# Side-chain swaps in a minibinder against a Clostridia LSM domain-containing protein

Target, an LSM domain-containing protein from Clostridia: MINIWKYADAENIRIVSTSGNIYTGNVLSIDDAEEMDNAKEDEINIETSDGKVICLKPSEIQNIEQLQ

Starting minibinder: GKETEVGDPEKAEEILKKIKKRIEILEKEEKELDGKEKSILIRARIIYALLSEAKDPNSLKVLSKFGLKILKEIRKIVN

Predicted structure:
């Protein structure tokens, strides 16, 4: 399982989703599932270069890397 | 599973619940917060109120993005 918390303050990251999509952008936040009893997984929130915000769970991430 | 785009009402509701819970945590320690941290709490309350009232898709998207940013700031306080 991907460790999204490694990237909590990262800029310029690339994520490949399990659905095959590729996202490049900056991490806005990580949501901790333990703070919400109904949540099953943490979520990482990415602001992409086109201004969209995409939310991914570790189970939806195939690969994540910081580009520098 | 499949990733979600921020801006729909269901995601906004989720963000509201997270902000409310974080506000409650900070309020328990409010007298222990410094000025910068109190400013974050004030902004969180404002964003919560505005997002709670938002109905149009553009407001939902913009305010949800602000909501995610304030959640990151709050984590710096409680981490």
């Amino acid at each position: 399982m991907i460790n999204i918390w490694k990237y909590a303050d990262a800029e310029n990251i690339r994520i490949v989703s399990t659905s095959g999509n590729i996202y490049t952008g900056n991490v806005l936040s990580i949501d901790d599932a333990e703070e919400m009893d109904n949540a099953k997984e943490d979520e990482i929130n990415i602001e992409t270069s086109d201004g969209k915000v995409i939310c991914l769970k570790p189970s939806e991430i195939q690969n994540i890397e910081q580009l520098q | 599973g499949k990733e979600t785009e921020v801006g729909d009402p269901e995601k906004a509701e989720e963000i509201l619940k997270k902000i409310k819970k974080r506000i409650e945590i900070l309020e328990k320690e409010e007298k222990e917060l410094d000025g910068k941290e109190k400013s974050i709490l004030i902004r969180a309350r404002i964003i919560y109120a505005l997002l709670s009232e938002a109905k149009d898709p553009n407001s939902l998207k913009v305010l949800s993005k602000f909501g995610l940013k304030i959640l990151k700031e709050i984590r710096k306080i409680v981490n």

All structures and effects on binding described here were predicted by computer, and none was measured.

## Step 1: E3P

E3P, in the binder's N-terminal loop, ranked worse than the starting design. E3 had hydrogen-bonded to target S17, S19, N21 and Y23 and rested against Y23, I54 and L56. The variant could not be placed reliably, perhaps because proline cannot make those side-chain bonds and also restricts the backbone.

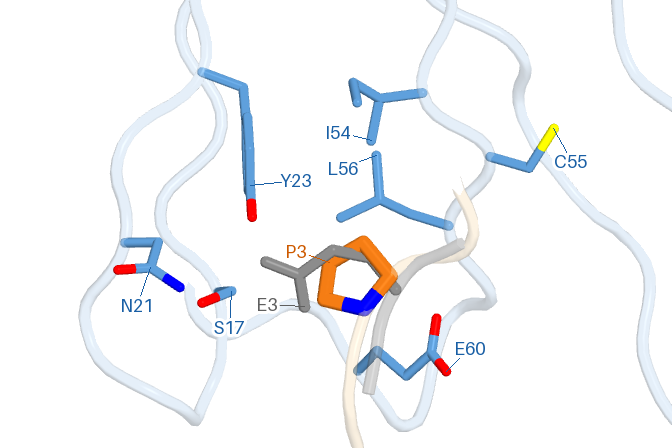
E3P near target S17, N21 and Y23, with the old side chain gray, the new one orange and target residues blue. Only one of the repeated predictions is pictured each time, with dashes for its possible hydrogen bonds; the text follows the consensus of the predictions, so the two can differ.

## Step 2: K2A/E5Q

The loop swaps K2A/E5Q also ranked worse. Binder K2 had made a backbone hydrogen bond to target E60, while E5 lay against target K52 and I54. Losing the negative charge beside K52 may have mattered, but the binding mode was uncertain and neither swap was tried alone.

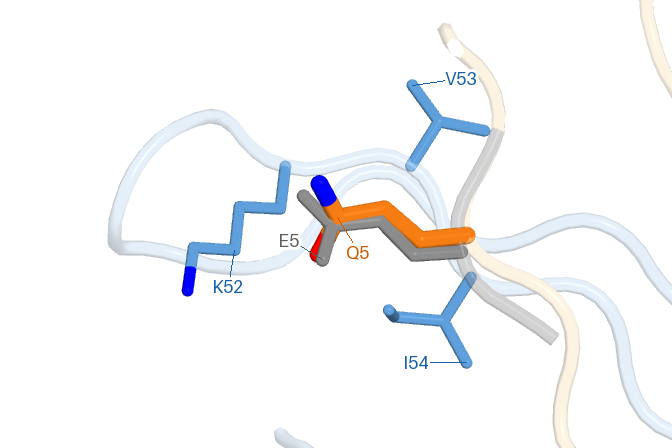
E5Q beside target K52, V53 and I54.

## Step 3: K11Y/K17R

K11Y/K17R, in helix 1, left the ranking about level, and the starting design remained the incumbent. Binder position 11 traded a salt bridge to target E43 and contact with C55 for packing against V53. K17 had grazed target M36, whereas R17 found no stable partner. The binder shifted, losing E3's hydrogen bonds to target S17, S19 and N21 but gaining backbone bonds to E60 and C55, which may have compensated.

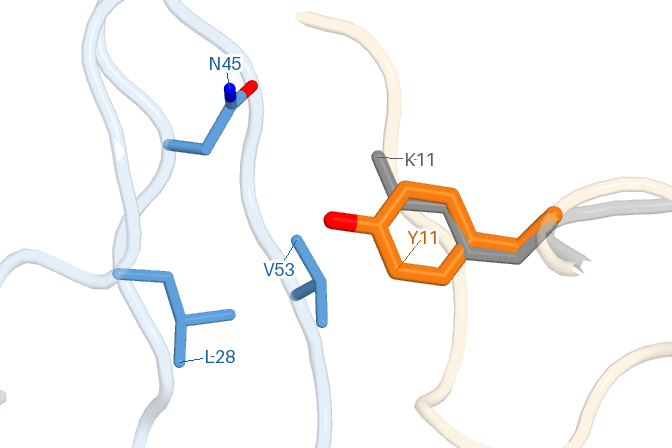
K11Y near target L28, N45 and V53, with the old binder laid onto the new pose.

## Step 4: K17P/K72E

With K17P/K72E the design ranked worse. K17 had only brushed target M36, K72 in helix 3 had leaned on target S29, and the variant had no dependable placement. Proline could have disrupted helix 1, or the acidic target could have repelled the glutamate.

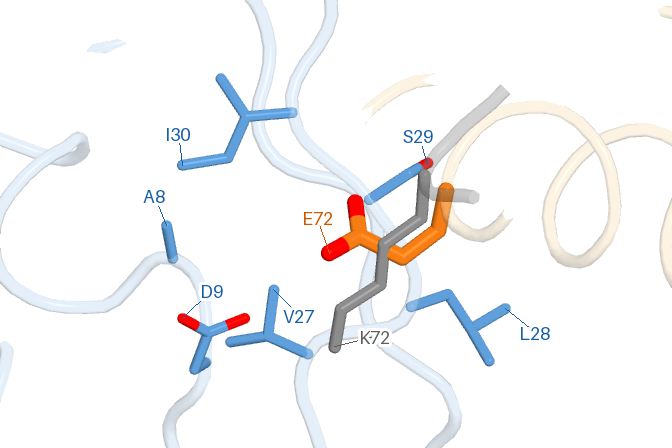
K72E near target D9, L28 and S29.

## Step 5: T4R

On its own, the loop swap T4R ranked worse. T4 had paired with target C55 through a backbone hydrogen bond, which arginine can also make. The old contacts therefore did not explain why the variant lacked a credible pose.

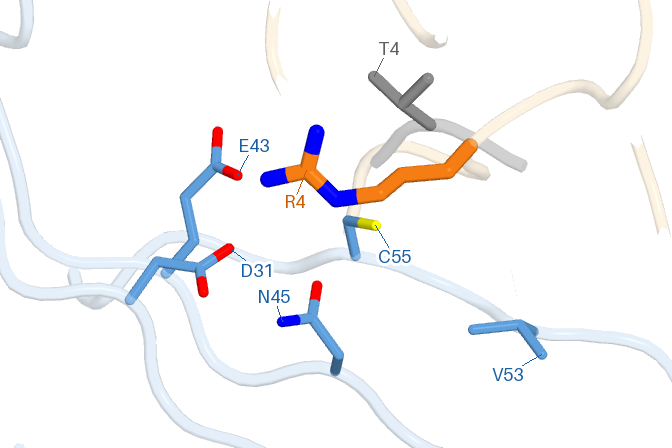
T4R near target E43 and C55, with the variant laid onto the earlier design's pose.

## Step 6: T4R/E14K/K65Y

T4R/E14K/K65Y ranked far better and became the incumbent. In a shifted pose, R4 kept the backbone bond to target C55, packed against it and formed a salt bridge with E43. In helix 1, E14 had sat near the like-charged target E43; K14 instead paired with D37 and touched M36. In helix 3, Y65 exchanged lysine's salt bridge to target E47 for a hydrogen bond, kept contact with V53 and reached L28.

Relief of the repulsion at position 14 was a plausible contributor, though no variant isolated it. Since T4R alone had ranked worse, its effect seemed to depend on the accompanying swaps.

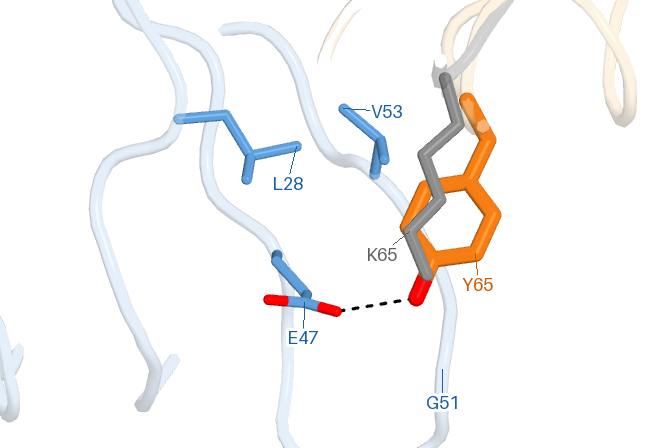
K65Y beside target L28, E47 and V53.

## Step 7: K2G/M18 from lysine

K2G/K18M ranked better, and both swaps were carried forward. K2 had only skimmed target N21 and Y23, while G2 made a backbone hydrogen bond to E60. In helix 1, position 18 gave up salt bridges to target D31 and E35, and its methionine settled against D31 and M36. Binder K14, K17 and R22 gained salt bridges to target E43, D37 and E35, respectively. A flexible nonpolar side chain may have suited M36, with nearby basic residues satisfying the acids.

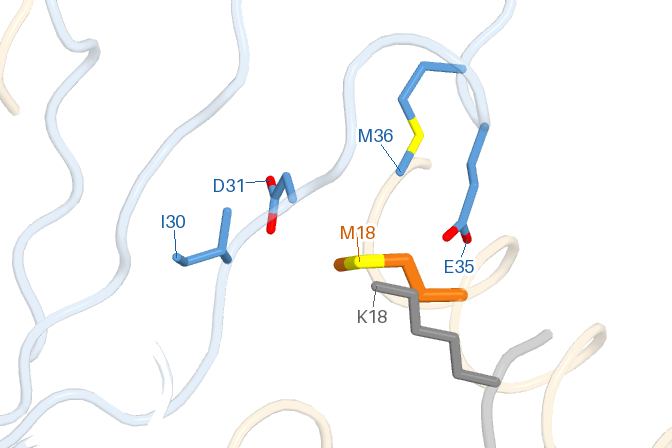
K18M among target D31, E35 and M36.

## Step 8: R4E/R22F/L68A

R4E/R22F/L68A ranked far worse. Binder R4 and R22 (helix 1) had formed salt bridges with target E43 and E35, and L68 (helix 3) had nestled against target L28 and N45. The swaps removed two positive charges and shortened a hydrophobic side chain. With no trustworthy pose, their effects could not be separated.

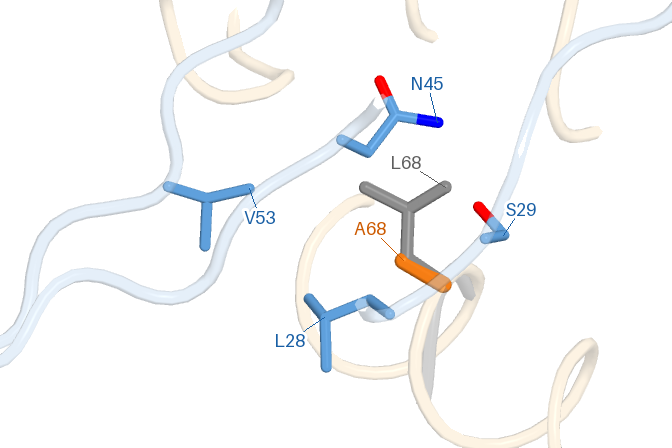
L68A near target L28 and N45, with the variant laid onto the earlier design's pose.

## Step 9: R45L/L68A

The pair R45L/L68A likewise ranked far worse, and its placement was unresolved. Binder R45, in helix 2, had no lasting contact with the target. That cast suspicion on the loss of L68's packing against target L28 and N45, although R45L could have affected the binder's fold.

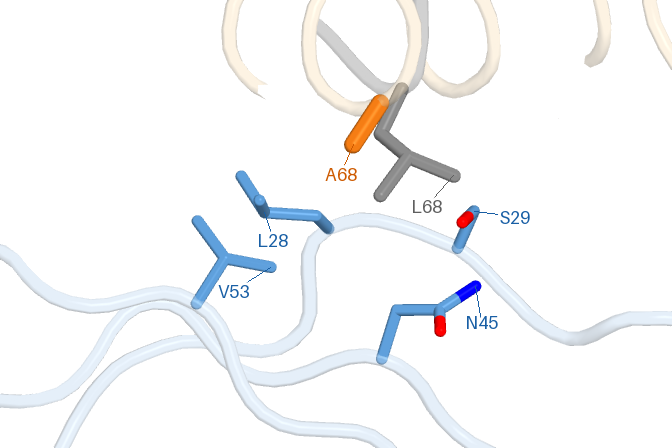
L68A near target L28, S29 and N45.

## Step 10: E3P/K17Q

Combining E3P/K17Q gave a design that ranked far worse. P3 still touched target Y23 and L56 but lost the hydrogen bonds to S17, N21 and Y23. Q17 replaced a salt bridge to target D37 with a bond to its backbone and contact with M36. Together with step 1, this suggested that packing alone was insufficient at position 3, though K17Q may have contributed.

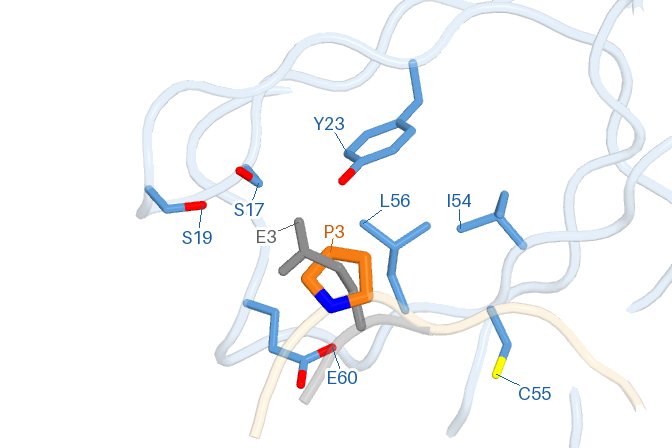
E3P near target S17, Y23 and L56.

## Step 11: K17E/Y65E

K17E/Y65E ranked about the same and was not kept. E17 touched target M36 but put a like charge beside D37, where K17 had made a salt bridge. E65 retained only the contact with target V53, giving up L28 and E47. The contacts did not explain why the ranking held.

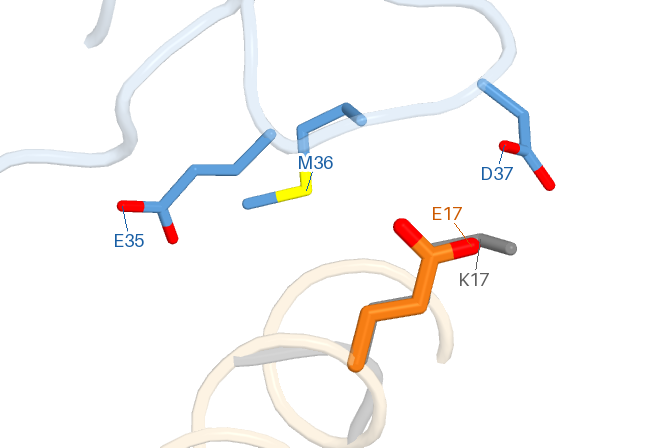
K17E beside target E35, M36 and D37.

## Step 12: L68A

By itself, L68A ranked far worse. Alanine was probably too short to reproduce leucine's packing against target L28 and N45, and no convincing complex emerged. This swap alone could have accounted for steps 8 and 9.

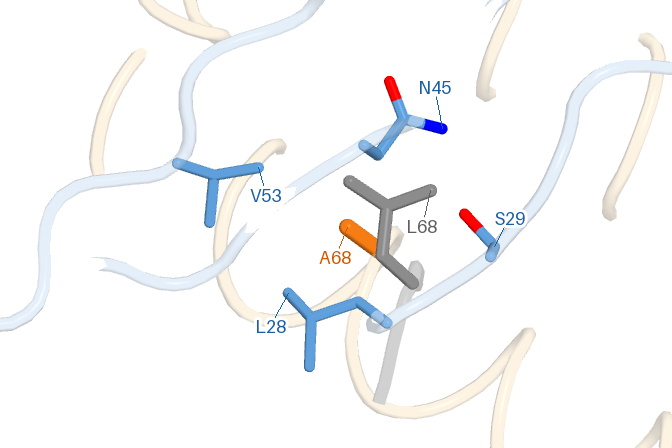
L68A near target L28, N45 and V53.

## Step 13: R45K

The helix 2 swap R45K left the ranking essentially unchanged, so the incumbent stayed. Neither side chain engaged the target consistently, and the positive charge was preserved.

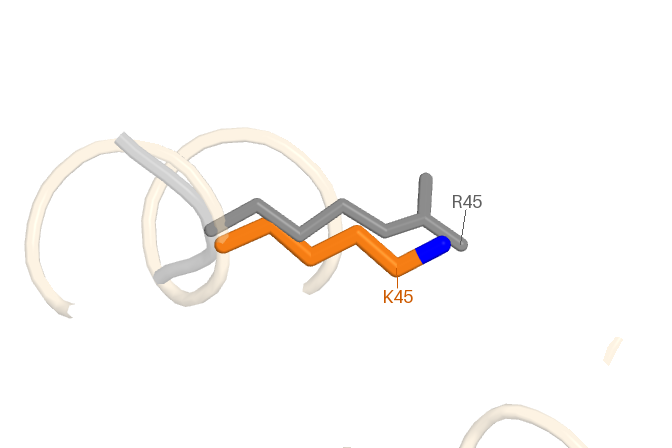
R45K, with no target residue close enough to be drawn.

## Step 14: R75T

After R75T, in helix 3, the design ranked far worse. R75 had formed a salt bridge with target D9, while the short, neutral threonine found no regular partner. Binder K14 also lost its bridge to target E43, and R4 came near the like-charged target K57. Arginine's reach and charge appeared to help hold the whole pose.

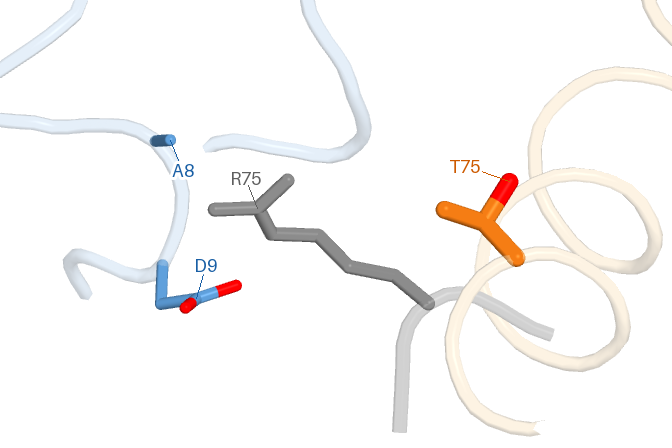
R75T near target A8 and D9.

## Step 15: R4M/L68I/K72H

R4M/L68I/K72H ranked far worse as well, leaving the binding mode in doubt. R4 had bridged to target E43, L68 had packed against target L28 and N45, and K72 had touched L28 and bonded to the backbone of V27. Methionine lacks charge, isoleucine branches closer to the backbone, and histidine is shorter than lysine and mostly neutral. Any of these could have been responsible.

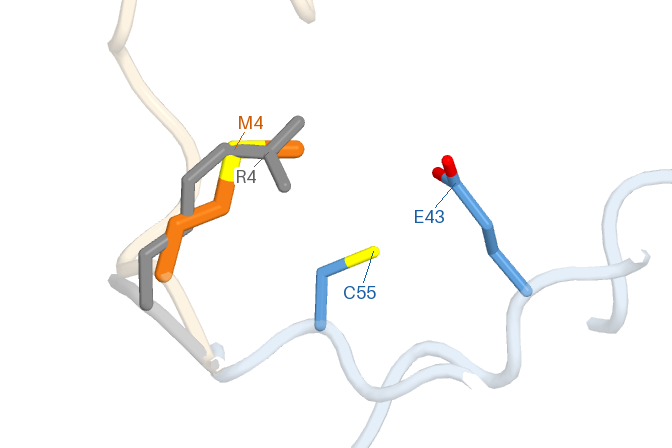
R4M beside target E43 and C55.

## Step 16: Y65E

Y65E alone ranked better and took over as the incumbent. Glutamate kept the contact with target V53 but lost tyrosine's packing against L28 and E47 and its hydrogen bond to E47. These local losses did not explain the gain, though binder E5 acquired a salt bridge to target K52. In hindsight, K17E had probably cancelled this benefit in step 11, consistent with repulsion from target D37.

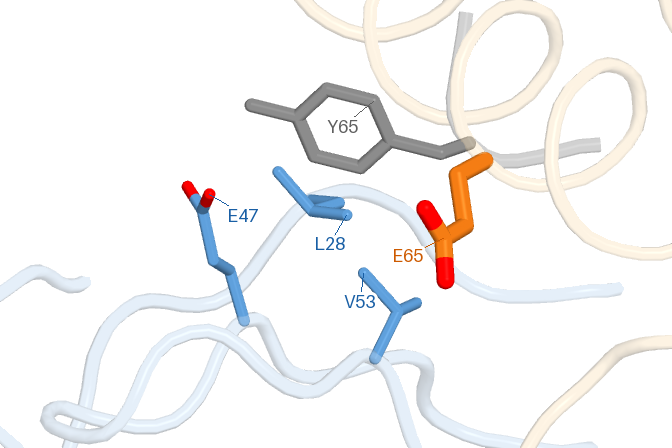
Y65E near target L28, E47 and V53.

## Step 17: M18K/R45K

M18K/R45K ranked worse. K18 formed a salt bridge with target D31 but lost methionine's packing against D31 and M36, and binder K14 and K17 lost their bridges to target E43 and D37. Binder position 45 again stayed clear of the target. Since R45K had been neutral in step 13, M18K was the likelier cause.

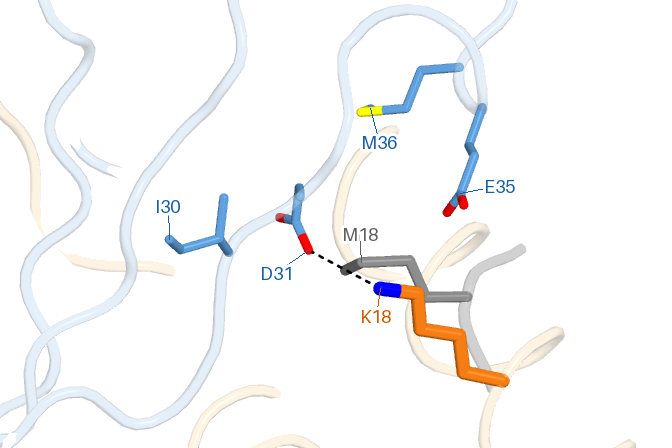
M18K among target D31, E35 and M36.

## The final design

The best design came from step 16 and carried K2G/T4R/E14K/K18M/Y65E, with position 65 originally a lysine. It ranked far better than the start and had a confidently predicted interface.

Final sequence: GGEREVGDPEKAEKILKMIKKRIEILEKEEKELDGKEKSILIRARIIYALLSEAKDPNSLKVLSEFGLKILKEIRKIVN

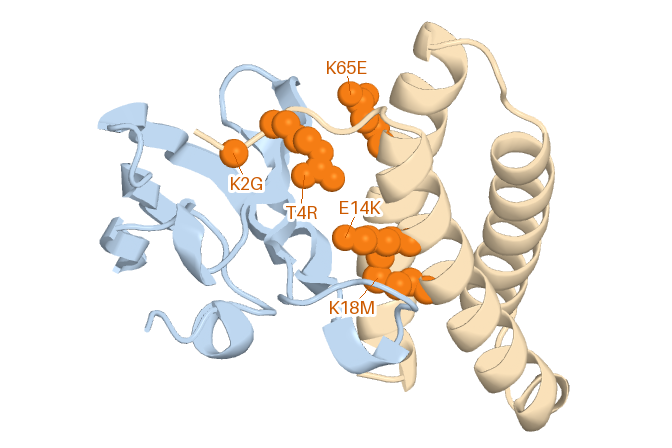
The whole final complex, with the target pale blue, the binder pale orange and side chains that differ from the start as orange spheres.

## What the predictions favored

In the binder's N-terminal loop, the predictions favored backbone pairing of positions 4 and 6 with target C55 and V53. They also favored a hydrogen-bonding glutamate at position 3 for target S17, N21 and Y23. E5 paired with target K52, while R4 reached E43 but appeared only in better designs alongside other swaps.

In helix 1, the favored pattern was lysines at positions 11, 14, 17 and 21 facing target D31, E35, D37 and E43, with a nonpolar M18 against M36. Position 11 tolerated tyrosine in one paired swap.

In helix 3, single swaps gave the clearest support for leucine at position 68 against target L28 and N45, and for a long, basic side chain at position 75 to reach D9. Glutamate outranked tyrosine at position 65, for unclear reasons.

The predictions argued against shrinking L68, replacing R75 with a short neutral residue, or putting proline at position 3. More tentatively, they disfavored lysine at position 18 and acidic residues at positions 14 and 17, opposite the target's acidic patch.